Biochemist: The nanobody covers a patch of loop, helix and strand, mostly near the N-terminus of our target, a Bacillales geranylgeranyl pyrophosphate synthase or one domain of it.

The target sequence is MNNIVEVAIPEWFENDELVALSTIVDKQDAAVGVLLAGDNLDKQRSYLPVVRVYLITLQNGKYEFAKEVSAFSFNSKEEAVRFTTKFSNYSTIELFVDLFKEQINIAI

The starting nanobody is DVQLQASGGGSVQAGGSLRLSCVASQNVSTFNQLGWYRQVPGSQRERVALIFNGNLQYAGSVEGRFTISRDNAKNSIYLQMNNLKPEDSAVYYCRASDFVIYWGQGTQVTVSS

Folding the sequences together gives this model.
């Protein structure tokens, strides 16, 4: 059950009109996790849809946002959604490995 | 397209209770964030309560007094507001999101001393 976690959603996240798409934590080794966020997925702004990748860390029983570690632009909402769903069963380590590989464009 | 319809506002004496309702035009189980926000004229909207992945968050000023909930069978989310104070007076809005953010129309809550 890798998408049932308690994450404190800060007000800046909502003020920036971001939406939470997926959370990825390894329940066996849960000090850190990842939250994938959508930005402009409905193309209301002049820039392309973006998926933003946030590191989240366990603080007093709840995950809190630590930092944005990467962001990816897409030509459509559908492409952004497909990107986020391929990670739904990943461990945190697998996700970071694939994200680094996506940066050098090895994975398709 | 998603429509959210908020209701249940009104006038009440301090210490009283109100329950706000927000009915969605689609199944509320499809949203991963559901929330209630409030706004006093001249100020920014502030978050009052949030459901995210089944977890609840509250503004410190309302914790212990307000309860957010949802009823999937009625496509509704609720805000139970107890022990109301004059500073709780505001227009209250419901919000839902999946890949897109949707806002409801406001409902006025007025708490008199």
């Amino acid at each position: 059950m890798n998408n049932i976690v308690e994450v404190a959603i800060p007000e800046w996240f909502e003020n920036d009109e971001l939406v939470a798409l997926s959370t990825i934590v390894d329940k066996q080794d849960a000090a850190v996790g990842v939250l994938l966020a959508g930005d402009n997925l409905d193309k209301q702004r002049s820039y392309l849809p973006v998926v933003r990748v946030y590191l989240i860390t366990l603080q007093n029983g709840k995950y809190e946002f630590a930092k944005e570690v990467s962001a990816f632009s897409f030509n459509s909402k559908e492409e952004a959604v497909r990107f986020t769903t391929k990670f739904s069963n990943y461990s945190t380590i697998e996700l970071f490995v694939d994200l680094f590989k996506e940066q050098i464009n090895i994975a398709i | 397209d998603v429509q959210l319809q908020a209701s249940g506002g009104g006038s009440v004496q301090a210490g009283g209770s109100l329950r706000l309702s927000c009915v969605a035009s689609q199944n509320v189980s499809t949203f991963n964030q559901l929330g209630w926000y409030r706004q006093v004229p001249g100020s920014q909207r502030e978050r009052v309560a949030l459901i995210f992945n089944g977890n609840l968050q509250y503004a410190g000023s309302v914790e212990g007094r307000f309860t957010i909930s949802r009823d999937n069978a009625k496509n509704s989310i609720y805000l139970q507001m107890n022990n109301l104070k004059p500073e709780d007076s505001a227009v209250y809005y419901c919000r839902a999101s999946d890949f897109v953010i949707y806002w409801g129309q406001g409902t006025q809550v007025t708490v008199s001393s």

Structural biologist: I number each chain sequentially, without an antibody scheme. Every structure here is predicted, and each verdict on binding is computed from those structures, not measured.

Biochemist: In the first round, does binding get better or worse with Q33W and S97M?

Structural biologist: Worse, most likely. The binder's Q33, in CDR1, hydrogen-bonds to the target's E14 and A20 backbone, while S97 in CDR3 only grazes the target's V19. The variant has no reliable pose, so crowding by the larger side chains is just an inference. We keep the starting design.

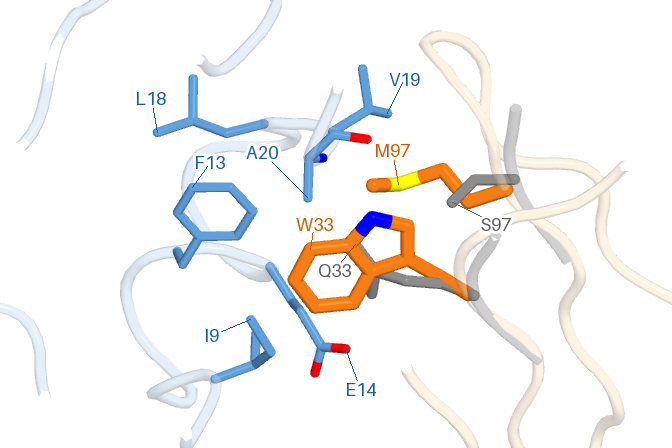
Q33W and S97M overlaid on the earlier pose near the target's E14, V19 and A20, with old side chains gray, new ones orange and target residues blue. Throughout, dashed lines are the polar contacts of just the one model drawn; the description keeps to bonds found in a majority of the models.

Biochemist: Do Q57S, D98E and F99P make a better binder?

Structural biologist: No, a poorer one is predicted, with no dependable pose. Q57 in CDR2 lies against the target's A8 and bonds to its I9 backbone, and F99 in CDR3 covers its L21, L41 and V81. Serine and proline probably can't reach as far. D98 has little contact to lose. We drop all three.

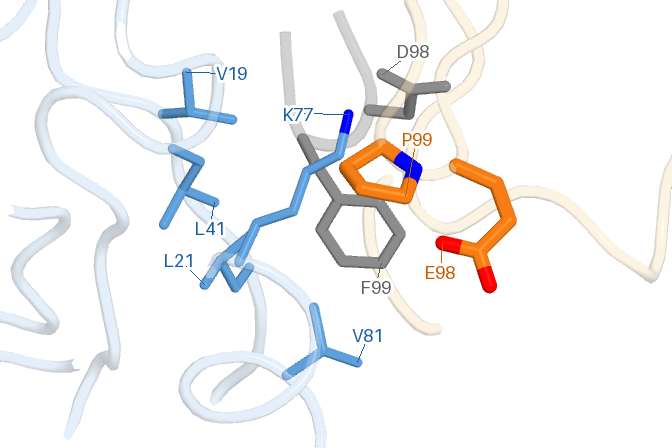
F99P and D98E beside the target's V19, L21, L41 and V81.

Biochemist: What do L50A and N53D do to the strength of the complex?

Structural biologist: They are predicted to weaken it, leaving the pose uncertain. In CDR2, L50 rests on the target's I9, and N53 brushes its V5 and T23. Alanine removes hydrophobic surface and aspartate brings charge toward an acidic target, so either could be responsible. Neither stays.

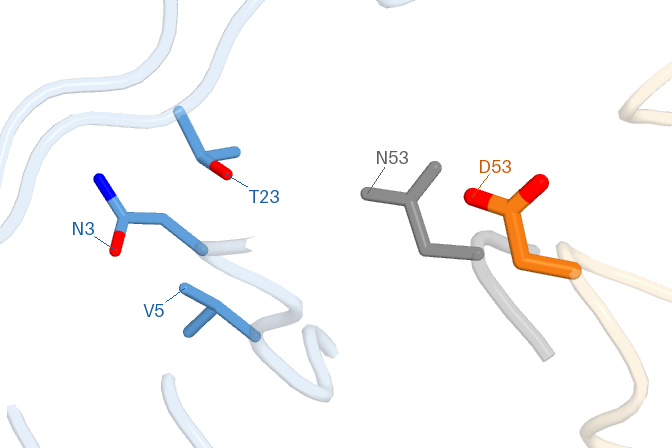
N53D near the target's N3, V5 and T23.

Biochemist: How would you classify binding with L50F and N55F?

Structural biologist: Increased, in the prediction, so this becomes the working design. F50 keeps the target's I9 and also reaches its E14. In CDR2, N55 touches the target's E6 and bonds to its V5 backbone; F55 gives up that bond to lie across I4, V5 and E6. The binder's Q57 also trades packing on the target's A8 for a bond to its V7 backbone. Extra nonpolar burial plausibly helps, though I can't credit either ring alone.

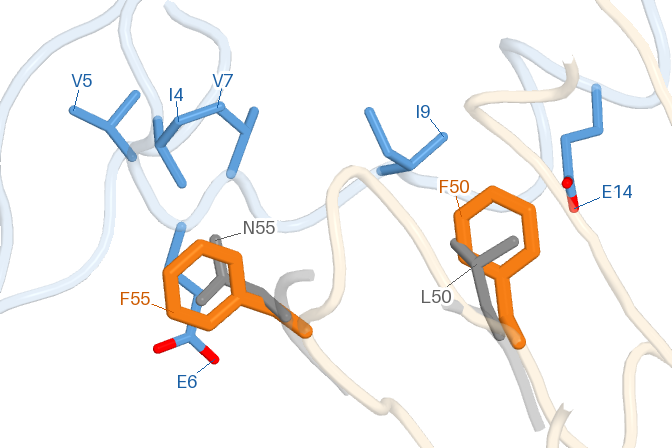
N55F and L50F with the target's I4, V5, E6, I9 and E14.

Biochemist: Better or worse with N53Q and F99Y?

Structural biologist: Better, most likely, and both carry forward. N53 hardly meets the target, whereas the longer Q53 packs against its I4 and hydrogen-bonds to its T23 and V5 backbone. Y99 keeps the ring's contacts with the target's L21 and V81 and recovers L41. The binder's Q57 also picks up a bond to the target's I9 backbone. Greater reach may explain the gain.

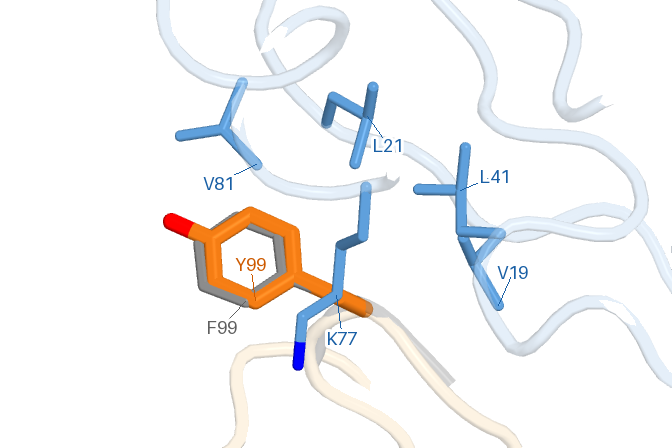
F99Y among the target's L21, L41, K77 and V81.

Biochemist: Is the version with Q57G, S97R and D98R a better binder?

Structural biologist: No, it's predicted to be much poorer, and it can't be placed with confidence. Glycine removes the side chain that meets the target's A8 and I9. S97 and D98 only skim the target's strand around V19, whose nonpolar side chains may not welcome arginines. The working design stands.

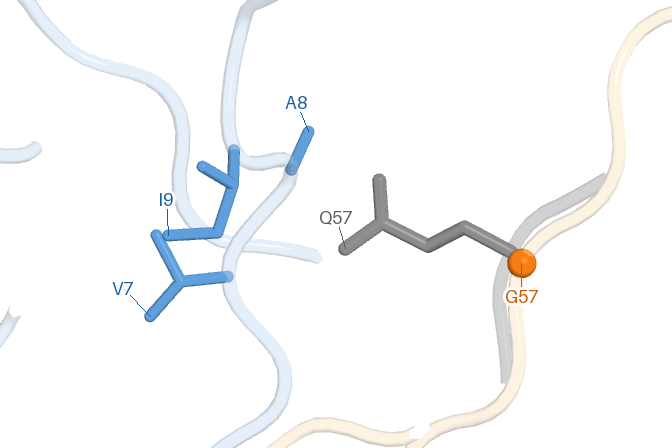
Q57G overlaid on the earlier pose beside the target's V7, A8 and I9.

Biochemist: What do Q33F, Q53F and V100I do to the complex?

Structural biologist: They weaken it greatly in the model, which gives no trustworthy pose. The glutamines bond to the target's backbone, Q33 at A20 and Q53 at V5, and phenylalanine side chains can't do that. V100 in CDR3, against the target's D42, also grows. I can't separate these effects, and none is kept.

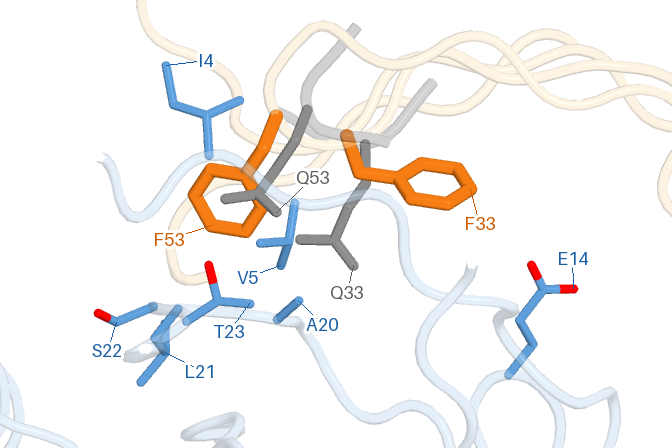
Q53F and Q33F near the target's V5, E14, A20 and T23.

Biochemist: Where would you class L56I with R95S?

Structural biologist: As a large predicted decrease, with the pose unresolved. L56 in CDR2 scarcely touches the target's E6, but R95 in CDR3 forms a salt bridge with its E14. Serine is short and uncharged, so I suspect that loss more. We discard both.

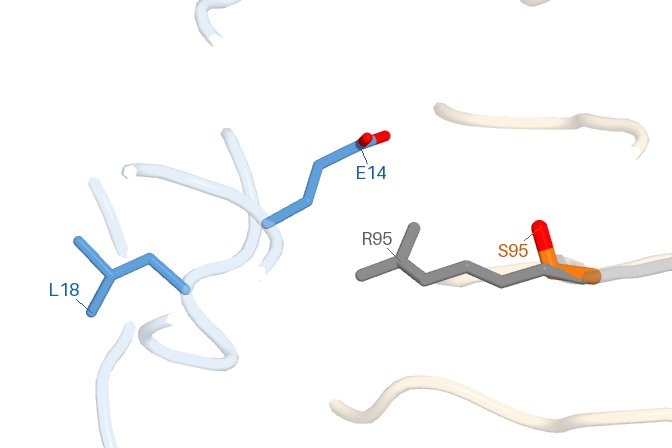
R95S overlaid on the earlier pose near the target's E14 and L18.

Biochemist: Which way does binding go with F55N, D98V and V100R?

Structural biologist: Much worse, most likely, so we pass on them. F55N removes the ring from the target's I4, V5 and E6, yet the starting design docks with asparagine there and this variant has no clear pose. That suggests D98V or V100R contributes, even though V100 lies against the target's D42, a seemingly good partner for arginine.

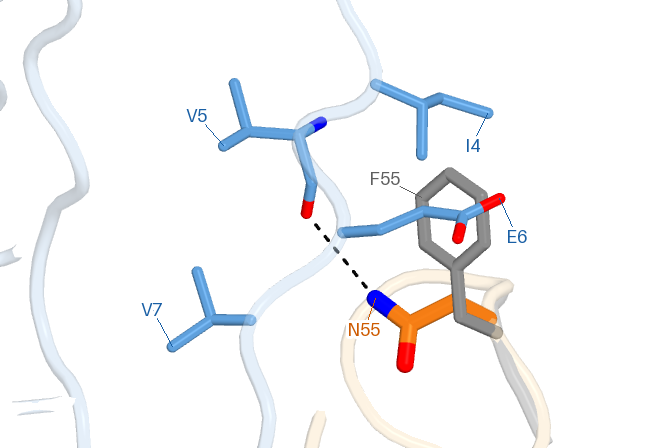
F55N alongside the target's I4, V5, E6 and V7.

Biochemist: Do N32R and Q33M give a better binder?

Structural biologist: No, it's predicted to be on par, and the working design stays. In CDR1, N32 and Q33 both bond to the target's A20 backbone. R32 instead bonds to the backbone of the target's L21 and packs there, while M33 nestles against its F13, E14, V19 and A20. Around the target's E11 and E14, the binder's R47 and R95 gain hydrogen bonds, but Y37 and R47 lose packing. The exchanges seem to cancel.

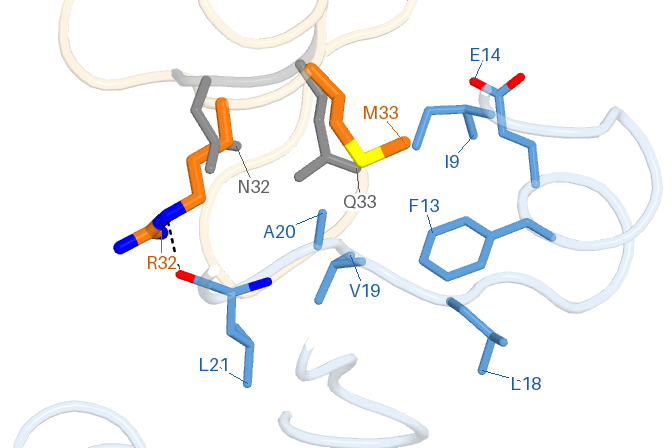
Q33M and N32R with the target's F13, E14, V19, A20 and L21.

Biochemist: How do Q33D, F52H and F55R affect the complex's strength?

Structural biologist: They should weaken it sharply, by the prediction, and no convincing pose emerges. F52 in CDR2 sits on the target's nonpolar V7, I9 and A20, and F55 on its I4, V5 and E6. Both become more polar, while D33 would put negative charge near the target's E14. Any of these could hurt, and all are dropped.

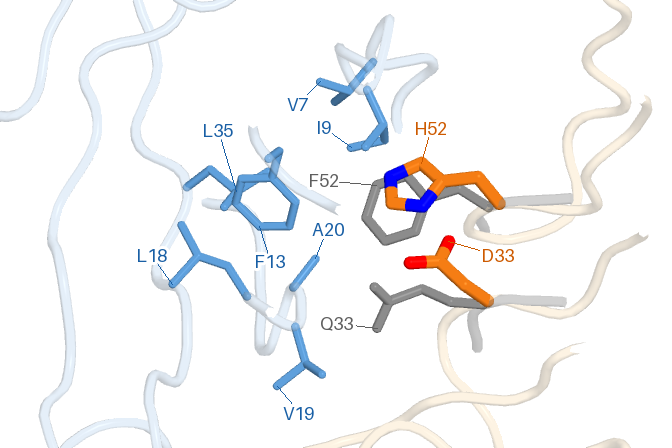
F52H and Q33D overlaid on the earlier pose near the target's V7, I9, V19 and A20.

Biochemist: Is binding increased, decreased or unchanged by F55R with I101R?

Structural biologist: Greatly decreased in the prediction, with no settled pose. I101 in CDR3 packs against the target's E17 and V19, and F55 also lies by a target glutamate, E6. Arginines might pair with those acids, but I infer that the existing packing is worth more. We keep neither.

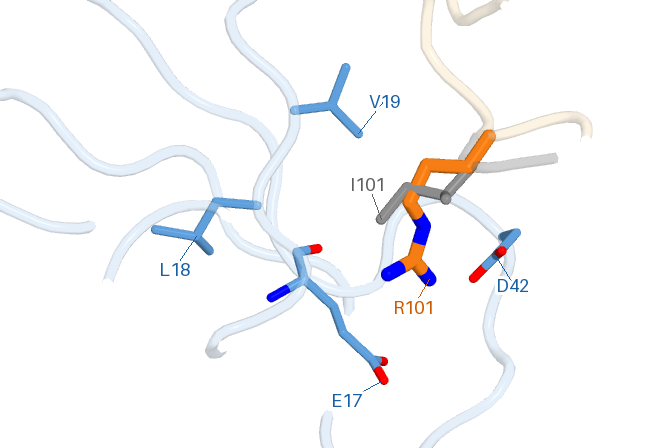
I101R near the target's E17, V19 and D42.

Biochemist: Better or worse with F52Y and R95L?

Structural biologist: Far worse, most likely, and the placement is unreliable. Leucine can't replace R95's salt bridge to the target's E14, and tyrosine adds a hydroxyl where F52 meets the target's V7, I9 and A20. Either may be costly, so tyrosine alone remains an open question. The working design holds.

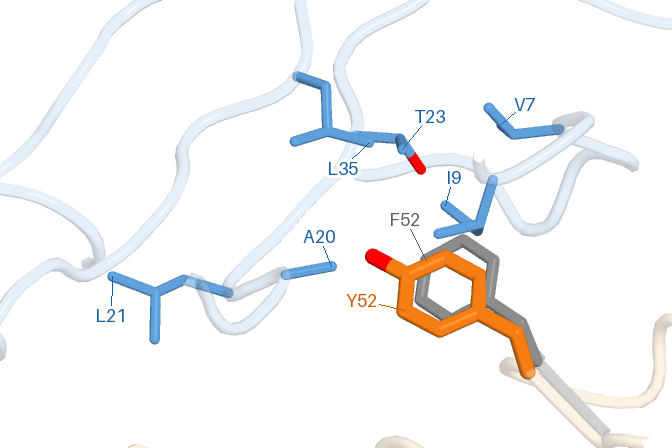
F52Y overlaid on the earlier pose among the target's V7, I9, A20 and L35.

Biochemist: Do L56V and D98N make a better binder?

Structural biologist: No, the predictions are about level, so we don't adopt them. Before and after, binder position 56 just grazes the target's E6, and 98 its V19, A20 and L21. Both appear peripheral enough to tolerate modest changes.

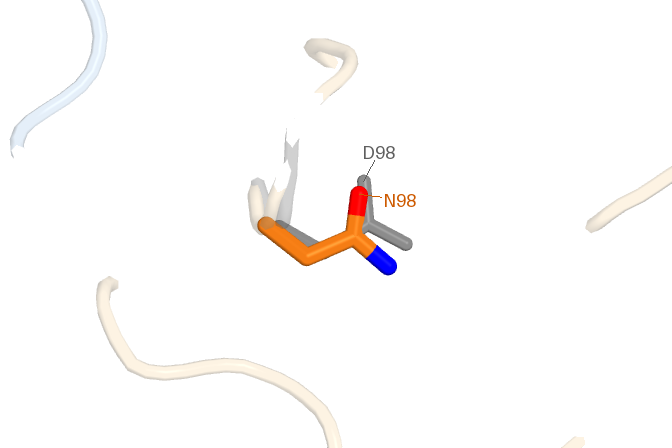
D98N, with no target residue close enough to be drawn.

Biochemist: What do Q33M, F50L and L56A do to the complex?

Structural biologist: They are predicted to strengthen it, giving a new working design. Q33 contacts the target's V19 and bonds to its A20 backbone; M33 packs on its I9 and E14 instead. L50 keeps the target's I9 but releases E14, and A56 stays marginal. The binder's Q57 and S97 gain packing on the target's I9 and V19, respectively, while Y37 loses it on E14. Perhaps leucine makes room for methionine, since Q33M brings no net gain alongside F50 and R32, but no variant isolates that.

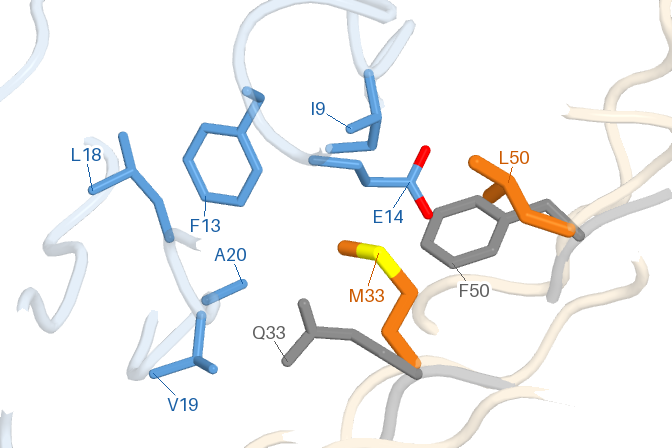
Q33M and F50L around the target's I9, E14, V19 and A20.

Biochemist: How would you class L50K, R95K and I101D?

Structural biologist: As a steep predicted decrease, without a credible pose. L50K puts charge against the target's I9, and I101D brings an acid toward its E17 and V19. K95 stays positive but may not reproduce arginine's salt bridge and packing with the target's E14. None carries forward.

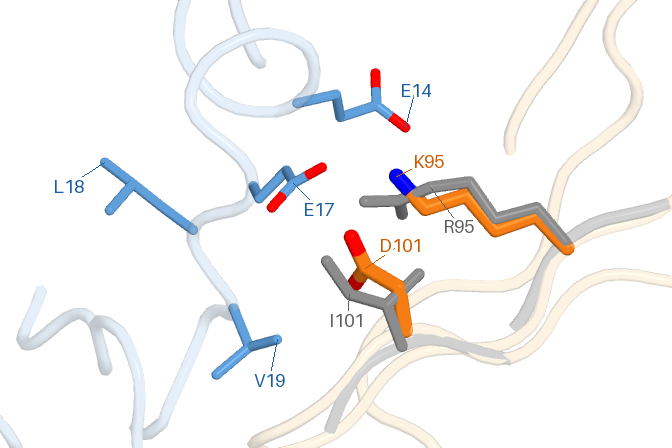
I101D and R95K overlaid on the earlier pose near the target's E14, E17 and V19.

Biochemist: Does binding get better or worse with Q53W and F55T?

Structural biologist: Worse, most likely. W53 loses glutamine's bonds to the target's V5 backbone and T23, and only brushes the surface. T55 keeps the target's E6 but not V5. The binder's M33 shifts from the target's I9 to F13, and Y37 regains packing on E14, apparently without compensating. We keep the working design.

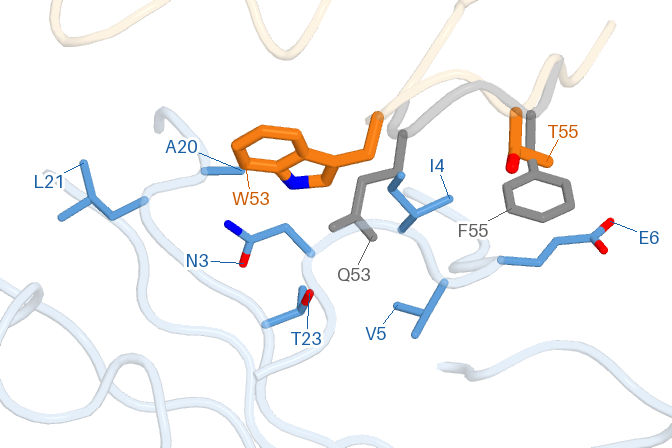
Q53W and F55T near the target's I4, V5, E6 and T23.

Biochemist: Is the M33L, Q53F and F55S version a better binder?

Structural biologist: No, it's predicted to be far poorer. L33 touches the target's I9 but not E14, F53 meets its T23 without glutamine's hydrogen bonds, and S55 retains only its E6. The binder's R47 and Q57 also lose packing on the target's E11 and I9, respectively, although Y37 gains it on E14. The accumulated losses probably explain the fall, and we reject all three.

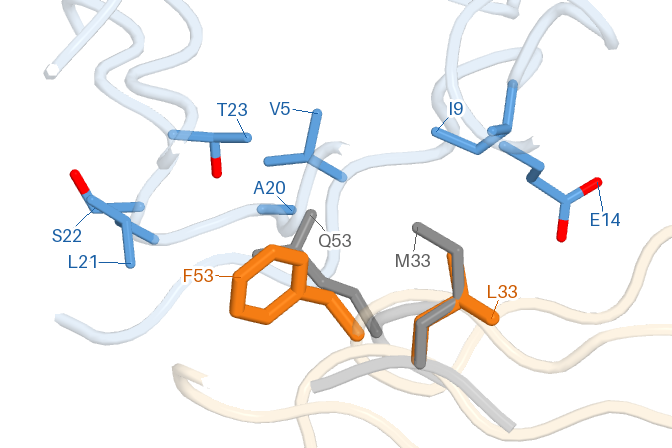
Q53F and M33L with the target's V5, I9, E14 and T23.

Biochemist: Which design is best overall?

Structural biologist: The one carrying Q33M, N53Q, N55F, L56A and F99Y, which has a confident modelled interface and is predicted to bind far better than the start.

Its sequence is DVQLQASGGGSVQAGGSLRLSCVASQNVSTFNMLGWYRQVPGSQRERVALIFQGFAQYAGSVEGRFTISRDNAKNSIYLQMNNLKPEDSAVYYCRASDYVIYWGQGTQVTVSS

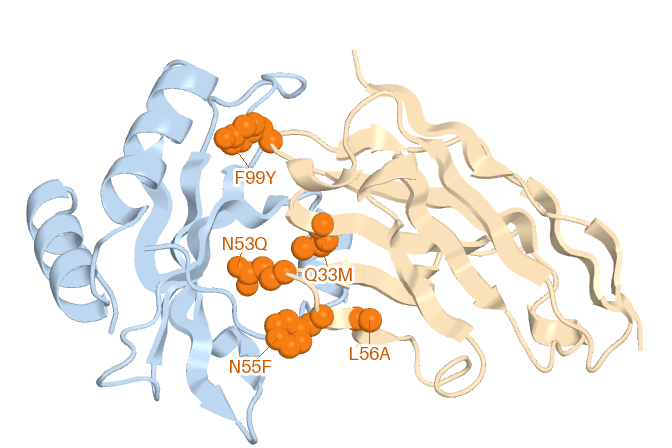
The whole final complex, with the target pale blue, the binder pale orange and side chains that differ from the start as orange spheres.

Biochemist: So what does this target want from a binder?

Structural biologist: The predictions favor nonpolar packing along its loop and strand, anchored by polar contacts at its E14. That glutamate pairs with the binder's R95 and framework R47, and hydrogen-bonds to Y37. Around the target's I9, they favor the binder's flexible M33 with L50 and F52. They also favor an aromatic at binder position 55 over the target's V5 and E6, another at 99 over its L21, L41 and V81, and compact hydrophobes at 100 and 101. The binder's N32, Q53 and Q57 supply hydrogen bonds to the target's backbone, while 56 and 98 accept modest changes.

Since the mutations all come in groups, the warnings are inferences. The predictions argue against replacing the binder's R95, putting aromatics at 33 or 53, shortening 57, or swapping a packing side chain for a charged one, even next to an acidic target residue.